The target is an RNA polymerase sigma factor from a Bacillota bacterium, and the sequence shown may be only one domain of it.

Target sequence: MKGLRHVGFDELYEENAAAVYGYLMFKLRSEELAEDLLQETFLAVYQSLERAEKIKAPKAWILAIAQNKMVDHLRQKKPLKSLSQAEPSYRQEIDSHLFLGEILDQLAGVEQAIIYGLYVEDLTYSELAGILGIPAGTVKSKAHYARKRLRQWLKEAGK

Starting binder, a 70-residue minibinder: MPSRKEERRERLRELVRRLQRNPGDEEAGRELDELLREMDRDAGYDPREYSLEMISARIIYNIFREIARQ

All the structures and effects described here are computed: each effect comes from how a structure prediction model scores the interface, and no experiment has confirmed any of them.

The first variant changes Ile60 to Gln, in the binder's third helix. In the parent sequence, Ile60 lies against Phe99, Leu100 and Leu154 of the target. The replacement is computed to be favorable, so it is kept and the variant becomes the new parent sequence. Gln60 gives up Phe99 but still touches Leu100 and Leu154, and its side chain now hydrogen-bonds to the backbone of the target's Leu98. A likely reason is that a polar side chain can satisfy exposed backbone there, which isoleucine cannot.

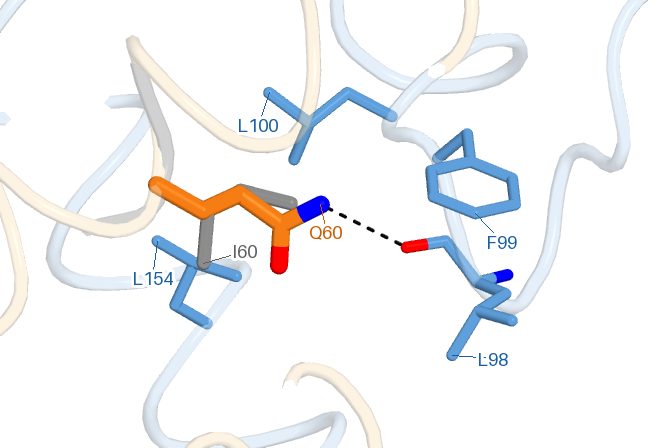
Binder Ile60 (gray) changed to Gln (orange), with target residues Leu98, Phe99, Leu100 and Leu154 in blue. Only one of the repeated predictions is pictured each time, with dashes for its possible hydrogen bonds; some don't hold up in repeat predictions, and the text doesn't count them.

Next comes Arg13 to Met, in the binder's first helix. Arg13 rests on the target's Leu98 and Phe99. Predicted affinity barely moves, and the parent sequence stays as it was. Met13 touches the same two residues, and the binder's Gln20 picks up a contact with Leu98. The target side here is nonpolar, so the chain's length probably matters more than its charge.

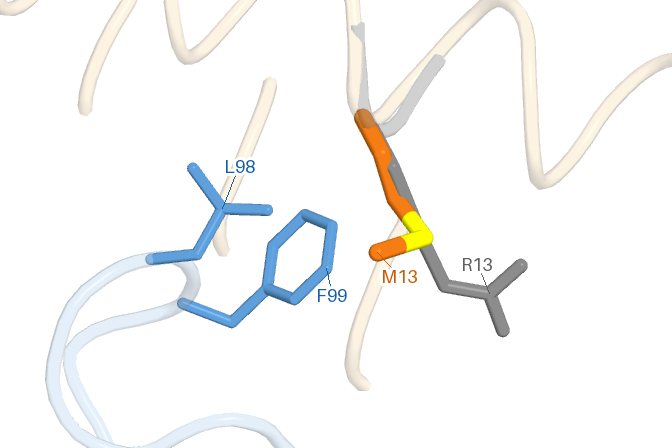
Binder Arg13 changed to Met, beside target residues Leu98 and Phe99.

The following variant carries three replacements: Asp40 to Glu and Gly44 to Arg in the second helix, and Phe64 to Tyr in the third. Asp40 has no lasting contact with the target, Gly44 only grazes the target's Glu14, and Phe64 sits against its Leu154. Together they make the variant superior by the score, and all three are carried forward. Yet the direct contacts are unchanged at each position, and a few are lost elsewhere, including Gln20's hydrogen bond to the backbone of Leu98. The contacts do not explain the gain, nor can it be assigned to one replacement.

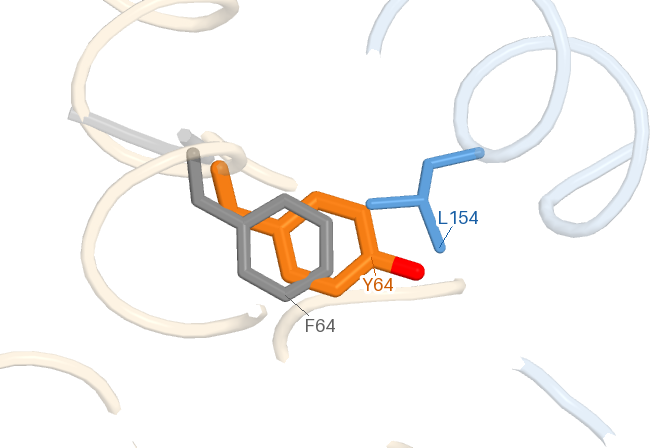
Binder Phe64 changed to Tyr, next to target residue Leu154.

Another triple variant takes Ala43 to Gly in the second helix, and Leu52 to Glu and Ile67 to Glu in the third. Ala43 makes only slight contact with the target's Ala18, Leu52 covers Met25, Arg29 and Tyr90, and Ile67 touches Lys155. The modelled interaction gets much weaker, and the replacements are dropped. Glu52 forms a salt bridge with the target's Arg29 and Glu67 forms one with Lys155, but Glu52 no longer touches Met25 or Tyr90. Two new charge pairs evidently do not make up for what is lost, perhaps because a charged side chain is a poor substitute for leucine beside Met25. The three effects cannot be separated.

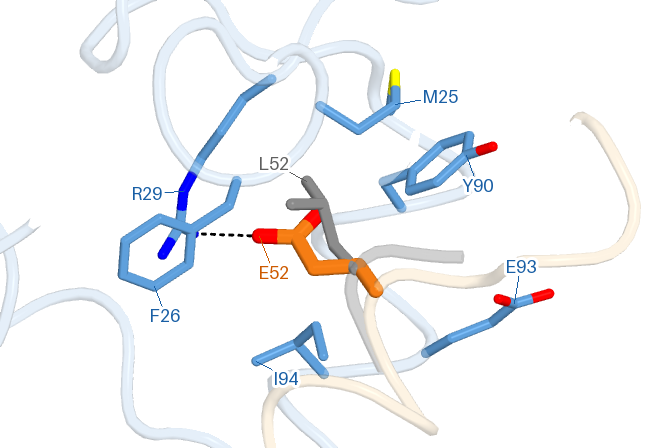
Binder Leu52 changed to Glu, with target residues Met25, Phe26, Arg29, Tyr90, Glu93 and Ile94.

Three more replacements arrive together: Arg44 to Glu in the second helix, and Ser56 to Lys and Ile67 to Leu in the third. Arg44 lies loosely near the target's Glu14, Ser56 near His97 and Leu100, and Ile67 against Lys155. This variant is expected to be a far weaker binder, so the parent sequence stands. The whole binder shifts on the target. Lys56 now reaches Gly101 and Leu104, Leu67 touches Arg151 and Leu154, and Glu44 has no lasting contact. One plausible reason is that the small Ser56 cannot be swapped for a long, charged lysine without disturbing the fit, though the other two changes may share the blame.

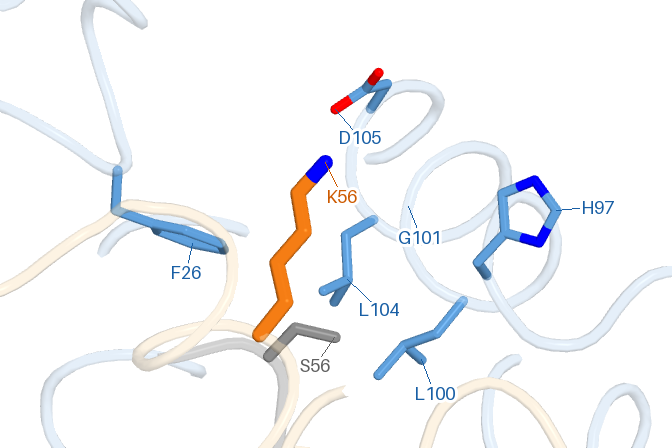
Binder Ser56 changed to Lys, with target residues Phe26, His97, Leu100, Gly101, Leu104 and Asp105.

Pro47 to Lys is a single replacement in the loop before the third helix. Pro47 touches Ala17, Tyr21 and Leu38 of the target. By the score, the variant is on a par with the parent sequence, which is retained. Lys47 keeps Tyr21 and Leu38, loses Ala17, and forms a salt bridge with the target's Glu35. Meanwhile the binder's Arg48 loses its contacts with Tyr21 and Glu35. The new charge pair may simply stand in for the arginine's old one.

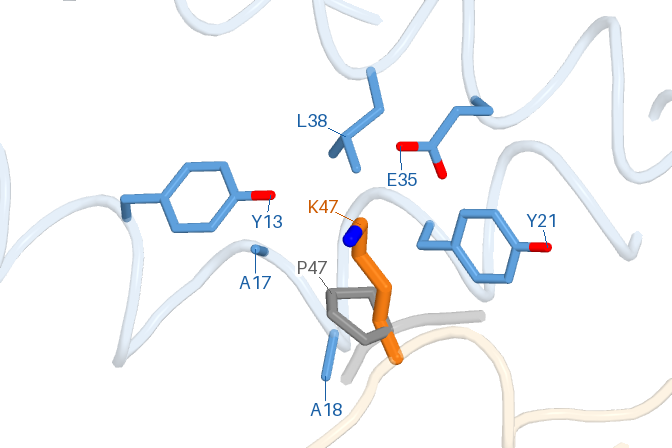
Binder Pro47 changed to Lys, among target residues Tyr13, Ala17, Ala18, Tyr21, Glu35 and Leu38.

In Ile55 to Tyr, the change falls in the third helix, where Ile55 fits against the target's Gly22, Phe26 and Tyr116. Predicted affinity falls, and the replacement is not kept. Tyr55 holds Gly22 and Tyr116 and adds Val120, but loses Phe26, while Pro47 loses Ala17 and Leu38. The likeliest cause is size: tyrosine is bulkier than isoleucine and does not fill the same space.

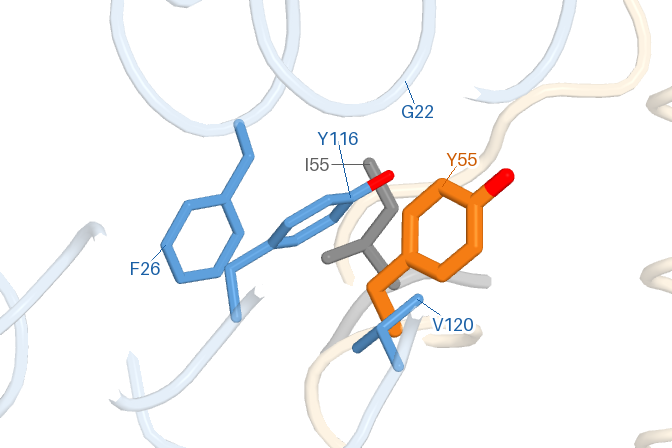
Binder Ile55 changed to Tyr, with target residues Gly22, Phe26, Tyr116 and Val120.

Pro2 to Met tests the binder's loose N-terminal end, where Pro2 has no steady contact with the target. The effect is computed to be neutral, and the parent sequence is unchanged. Met2 finds no partner either, so there is little for the change to act on.

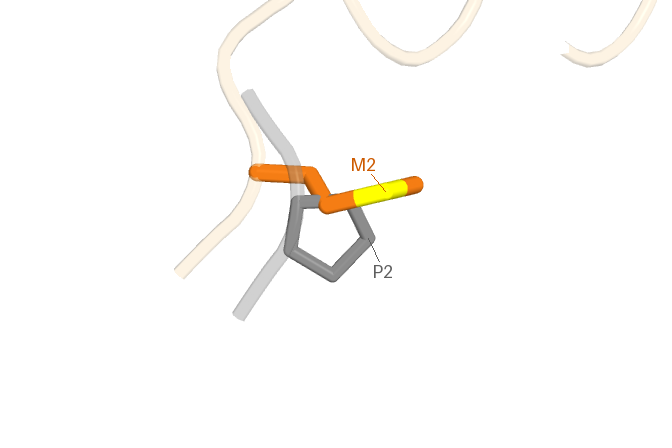
Binder Pro2 changed to Met, with no target residue close enough to be drawn.

A double variant combines Pro47 to Leu in the loop with Glu53 to Asp near the start of the third helix. Pro47 touches Ala17, Tyr21 and Leu38 as before, and Glu53 has no steady contact. The modelled interaction is about as strong as before, and neither replacement is adopted. Leu47 trades Leu38 for Ala18, and Asp53 hydrogen-bonds to the backbone of the target's Asp95 and touches Leu98. Against that, Arg48 again loses Tyr21 and Glu35. Gains and losses may roughly cancel, but the pair hides what each change does alone.

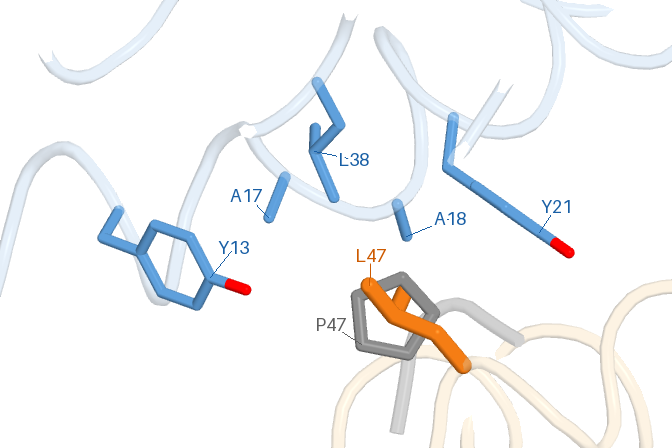
Binder Pro47 changed to Leu, among target residues Tyr13, Ala17, Ala18, Tyr21 and Leu38.

Pro47 to Ile is paired with Ile55 to Tyr in the next variant, so the same loop position and the same helix position change at once. The old residues touch Ala17, Tyr21 and Leu38, and Gly22, Phe26 and Tyr116, respectively. The result is inferior by the score, by a wide margin, and the parent sequence remains. Ile47 keeps only Tyr21 and gains Ala18; Tyr55 again loses Phe26 and gains Val120. Since Tyr55 is also unfavorable by itself, it probably contributes here, but Ile47 has not been tried alone.

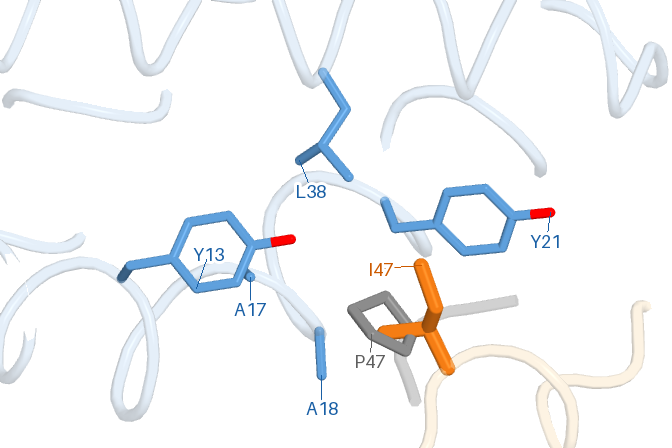
Binder Pro47 changed to Ile, among target residues Tyr13, Ala17, Ala18, Tyr21 and Leu38.

With Tyr50 to Trp, attention moves to the far end of that loop, where Tyr50 lies on the target's Ala18 and Gly22. There is no real change in predicted affinity, and tyrosine stays. Trp50 spreads over Ala18, Tyr21, Gly22, Tyr116 and Val120, but only lightly. A larger aromatic ring seems to gain breadth here without gaining a firm hold.

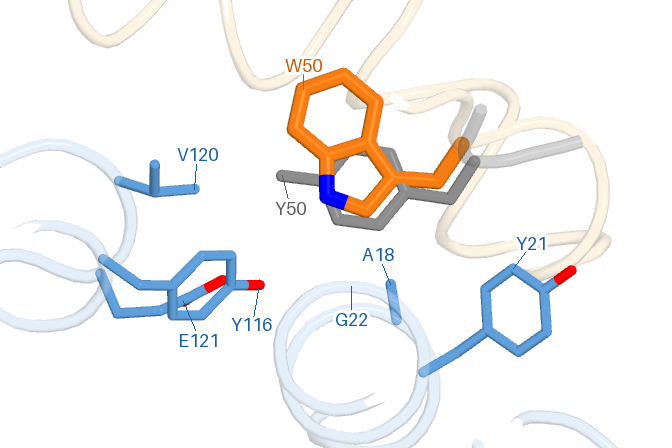
Binder Tyr50 changed to Trp, with target residues Ala18, Tyr21, Gly22, Tyr116, Val120 and Glu121.

Ser51 to His, Leu52 to Val and Ile67 to Val form another triple. Ser51, in the loop, has no steady contact; Leu52 covers the target's Met25, Arg29 and Tyr90; Ile67 touches Lys155. Taken together they leave the score about level, and none is carried forward. His51 grazes Gln92. Val52 keeps Met25 and Arg29, adds Gln92 and Ile94, and its backbone hydrogen-bonds to Gln92. Val67 moves to Arg151. Valine is smaller than leucine but equally nonpolar, which may be why position 52 tolerates it in this company.

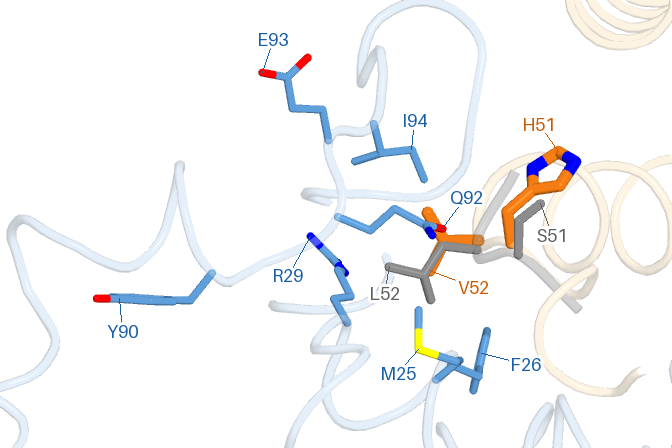
Binder Leu52 changed to Val and Ser51 to His, with target residues Met25, Phe26, Arg29, Tyr90, Gln92, Glu93 and Ile94.

Ile55 to Arg returns to the contact with Gly22, Phe26 and Tyr116. This replacement is computed to be strongly unfavorable, and isoleucine is retained. Arg55 hydrogen-bonds to the target's Tyr116 and touches Val120, but both Gly22 and Phe26 are lost. A positive charge is probably costly in a spot that suits a compact, nonpolar side chain.

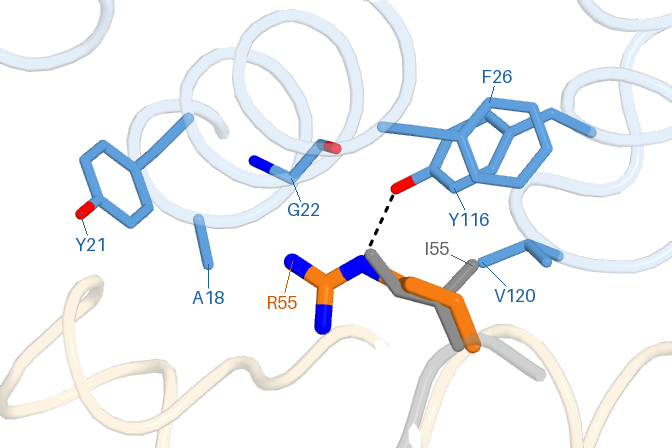
Binder Ile55 changed to Arg, with target residues Ala18, Tyr21, Gly22, Phe26, Tyr116 and Val120.

Two neighboring loop residues change in the next variant: Arg48 to Glu and Tyr50 to Lys. Arg48 touches the target's Tyr21 and Glu35, and Tyr50 touches Ala18 and Gly22. The variant is expected to be a stronger binder, and both replacements enter the parent sequence. Lys50 keeps Ala18 and Gly22 and adds a salt bridge with the target's Glu121. Glu48 still touches Tyr21 and Glu35, though it brings a like charge close to the latter. Gln20 also hydrogen-bonds to the backbone of His97 and Leu98. The opposite charges of Lys50 and Glu121 are the likeliest source of the gain, but the pair was not split.

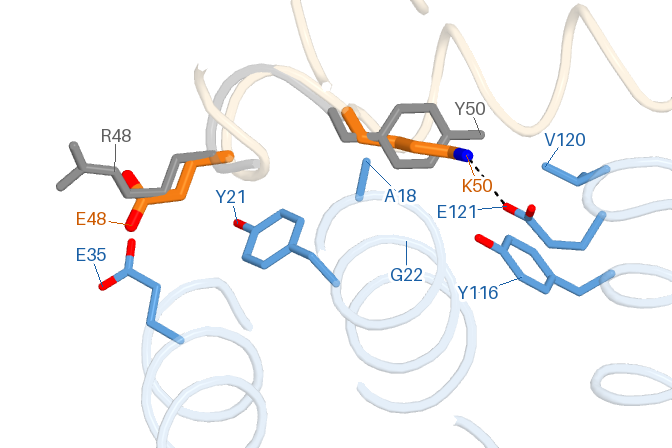
Binder Tyr50 changed to Lys and Arg48 to Glu, with target residues Ala18, Tyr21, Gly22, Glu35, Tyr116, Val120 and Glu121.

Ile63 to Leu is a conservative swap in the third helix, where Ile63 lies among Tyr119, Leu150, Arg151 and Leu154 of the target. The score hardly distinguishes the two, and isoleucine stays. Leu63 keeps every contact but Arg151, as might be expected from two nonpolar side chains of the same size.

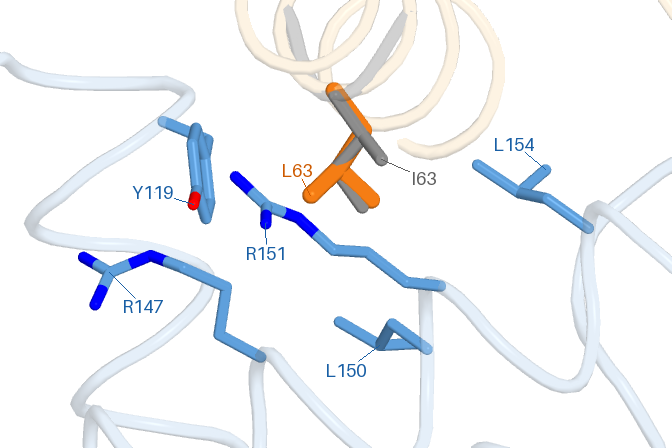
Binder Ile63 changed to Leu, with target residues Tyr119, Arg147, Leu150, Arg151 and Leu154.

Arg13 to Trp revisits the first helix, where Arg13 touches Leu98 and Phe99. The variant scores level with the parent sequence, which is kept. Trp13 holds Leu98 but not Phe99, and Gln20 loses its hydrogen bonds to the backbone of His97 and Leu98, while Ser56 gains one to the backbone of Leu100. These exchanges may offset one another.

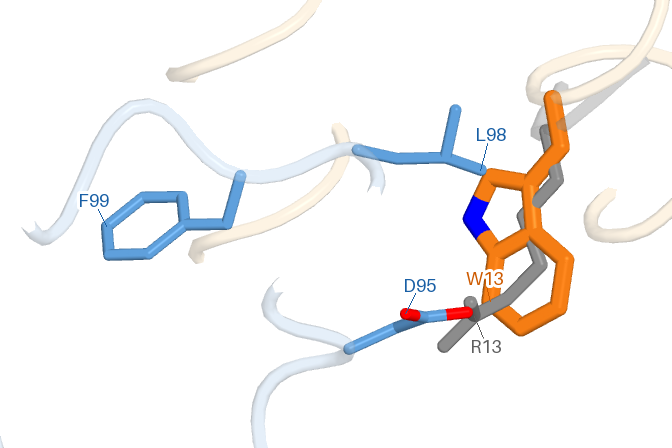
Binder Arg13 changed to Trp, with target residues Asp95, Leu98 and Phe99.

One more triple variant alters the third helix with Glu53 to Pro, Arg58 to His and Tyr64 to Glu. Glu53 touches the target's Phe99, Arg58 its Val120, and Tyr64 its Leu154. The modelled interaction becomes far weaker, and all three are rejected. Pro53 moves to His97 and Leu98, His58 keeps Val120, and Glu64 has no steady contact. Swapping an aromatic ring for a charge beside Leu154 is a likely part of the problem, though the contributions cannot be separated.

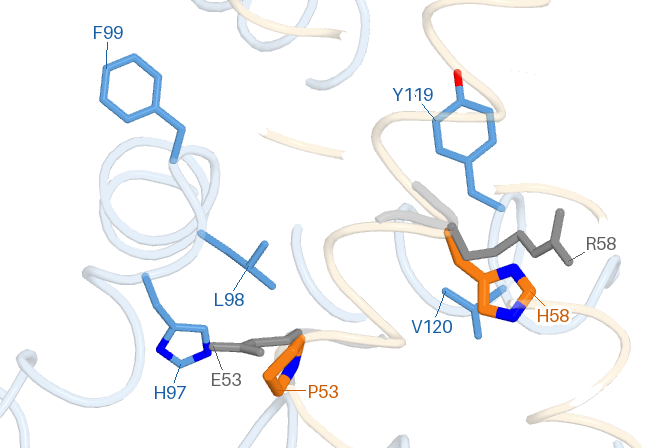
Binder Arg58 changed to His and Glu53 to Pro, with target residues His97, Leu98, Phe99, Tyr119 and Val120.

The best design overall is therefore the variant with Glu48 and Lys50, which also carries Gln60, Glu40, Arg44 and Tyr64. It is predicted to be a far stronger binder than the starting sequence.

Final binder: MPSRKEERRERLRELVRRLQRNPGDEEAGRELDELLREMERDARYDPEEKSLEMISARIQYNIYREIARQ

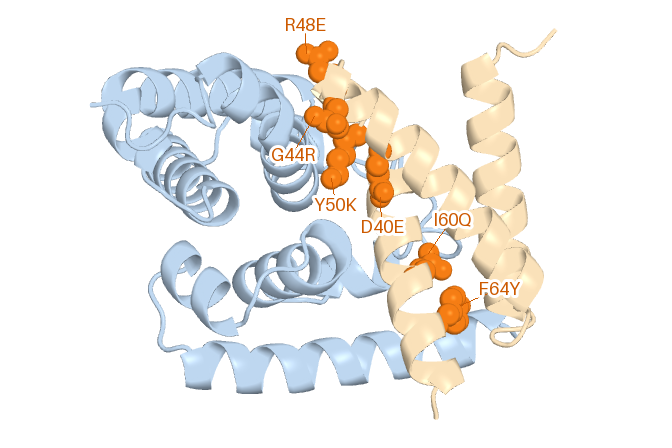
The whole final complex, with the target in pale blue, the binder in pale orange, and side chains that differ from the start as orange spheres.

What this target wants, as far as the predictions go, is a nonpolar third helix with polar groups placed at particular points. Position 55 gives the clearest lesson: they favor isoleucine against the target's Gly22, Phe26 and Tyr116, with tyrosine worse and arginine much worse. Position 63 also sits on a largely nonpolar patch, and accepts isoleucine or leucine equally. Position 52 probably wants a nonpolar side chain too, since valine appears in a neutral variant and glutamate in a very poor one, but both came with other changes.

Polarity pays at position 60, where glutamine alone brings a gain and reaches the backbone of Leu98. At position 50, lysine looks well matched to the target's Glu121, whereas tryptophan adds nothing; the lysine result is shared with Glu48, whose own value is uncertain given the nearby Glu35. Position 64 seems to prefer an aromatic residue beside Leu154, again judging only from combined changes.

Other places are forgiving. Position 13 takes arginine, methionine or tryptophan with little difference, and position 47 accepts lysine as readily as proline. The predictions advise against putting charge or extra bulk at position 55, and urge caution with a long charged side chain at 56 or a proline at 53. They also suggest that a new salt bridge is no bargain if it costs nonpolar contact.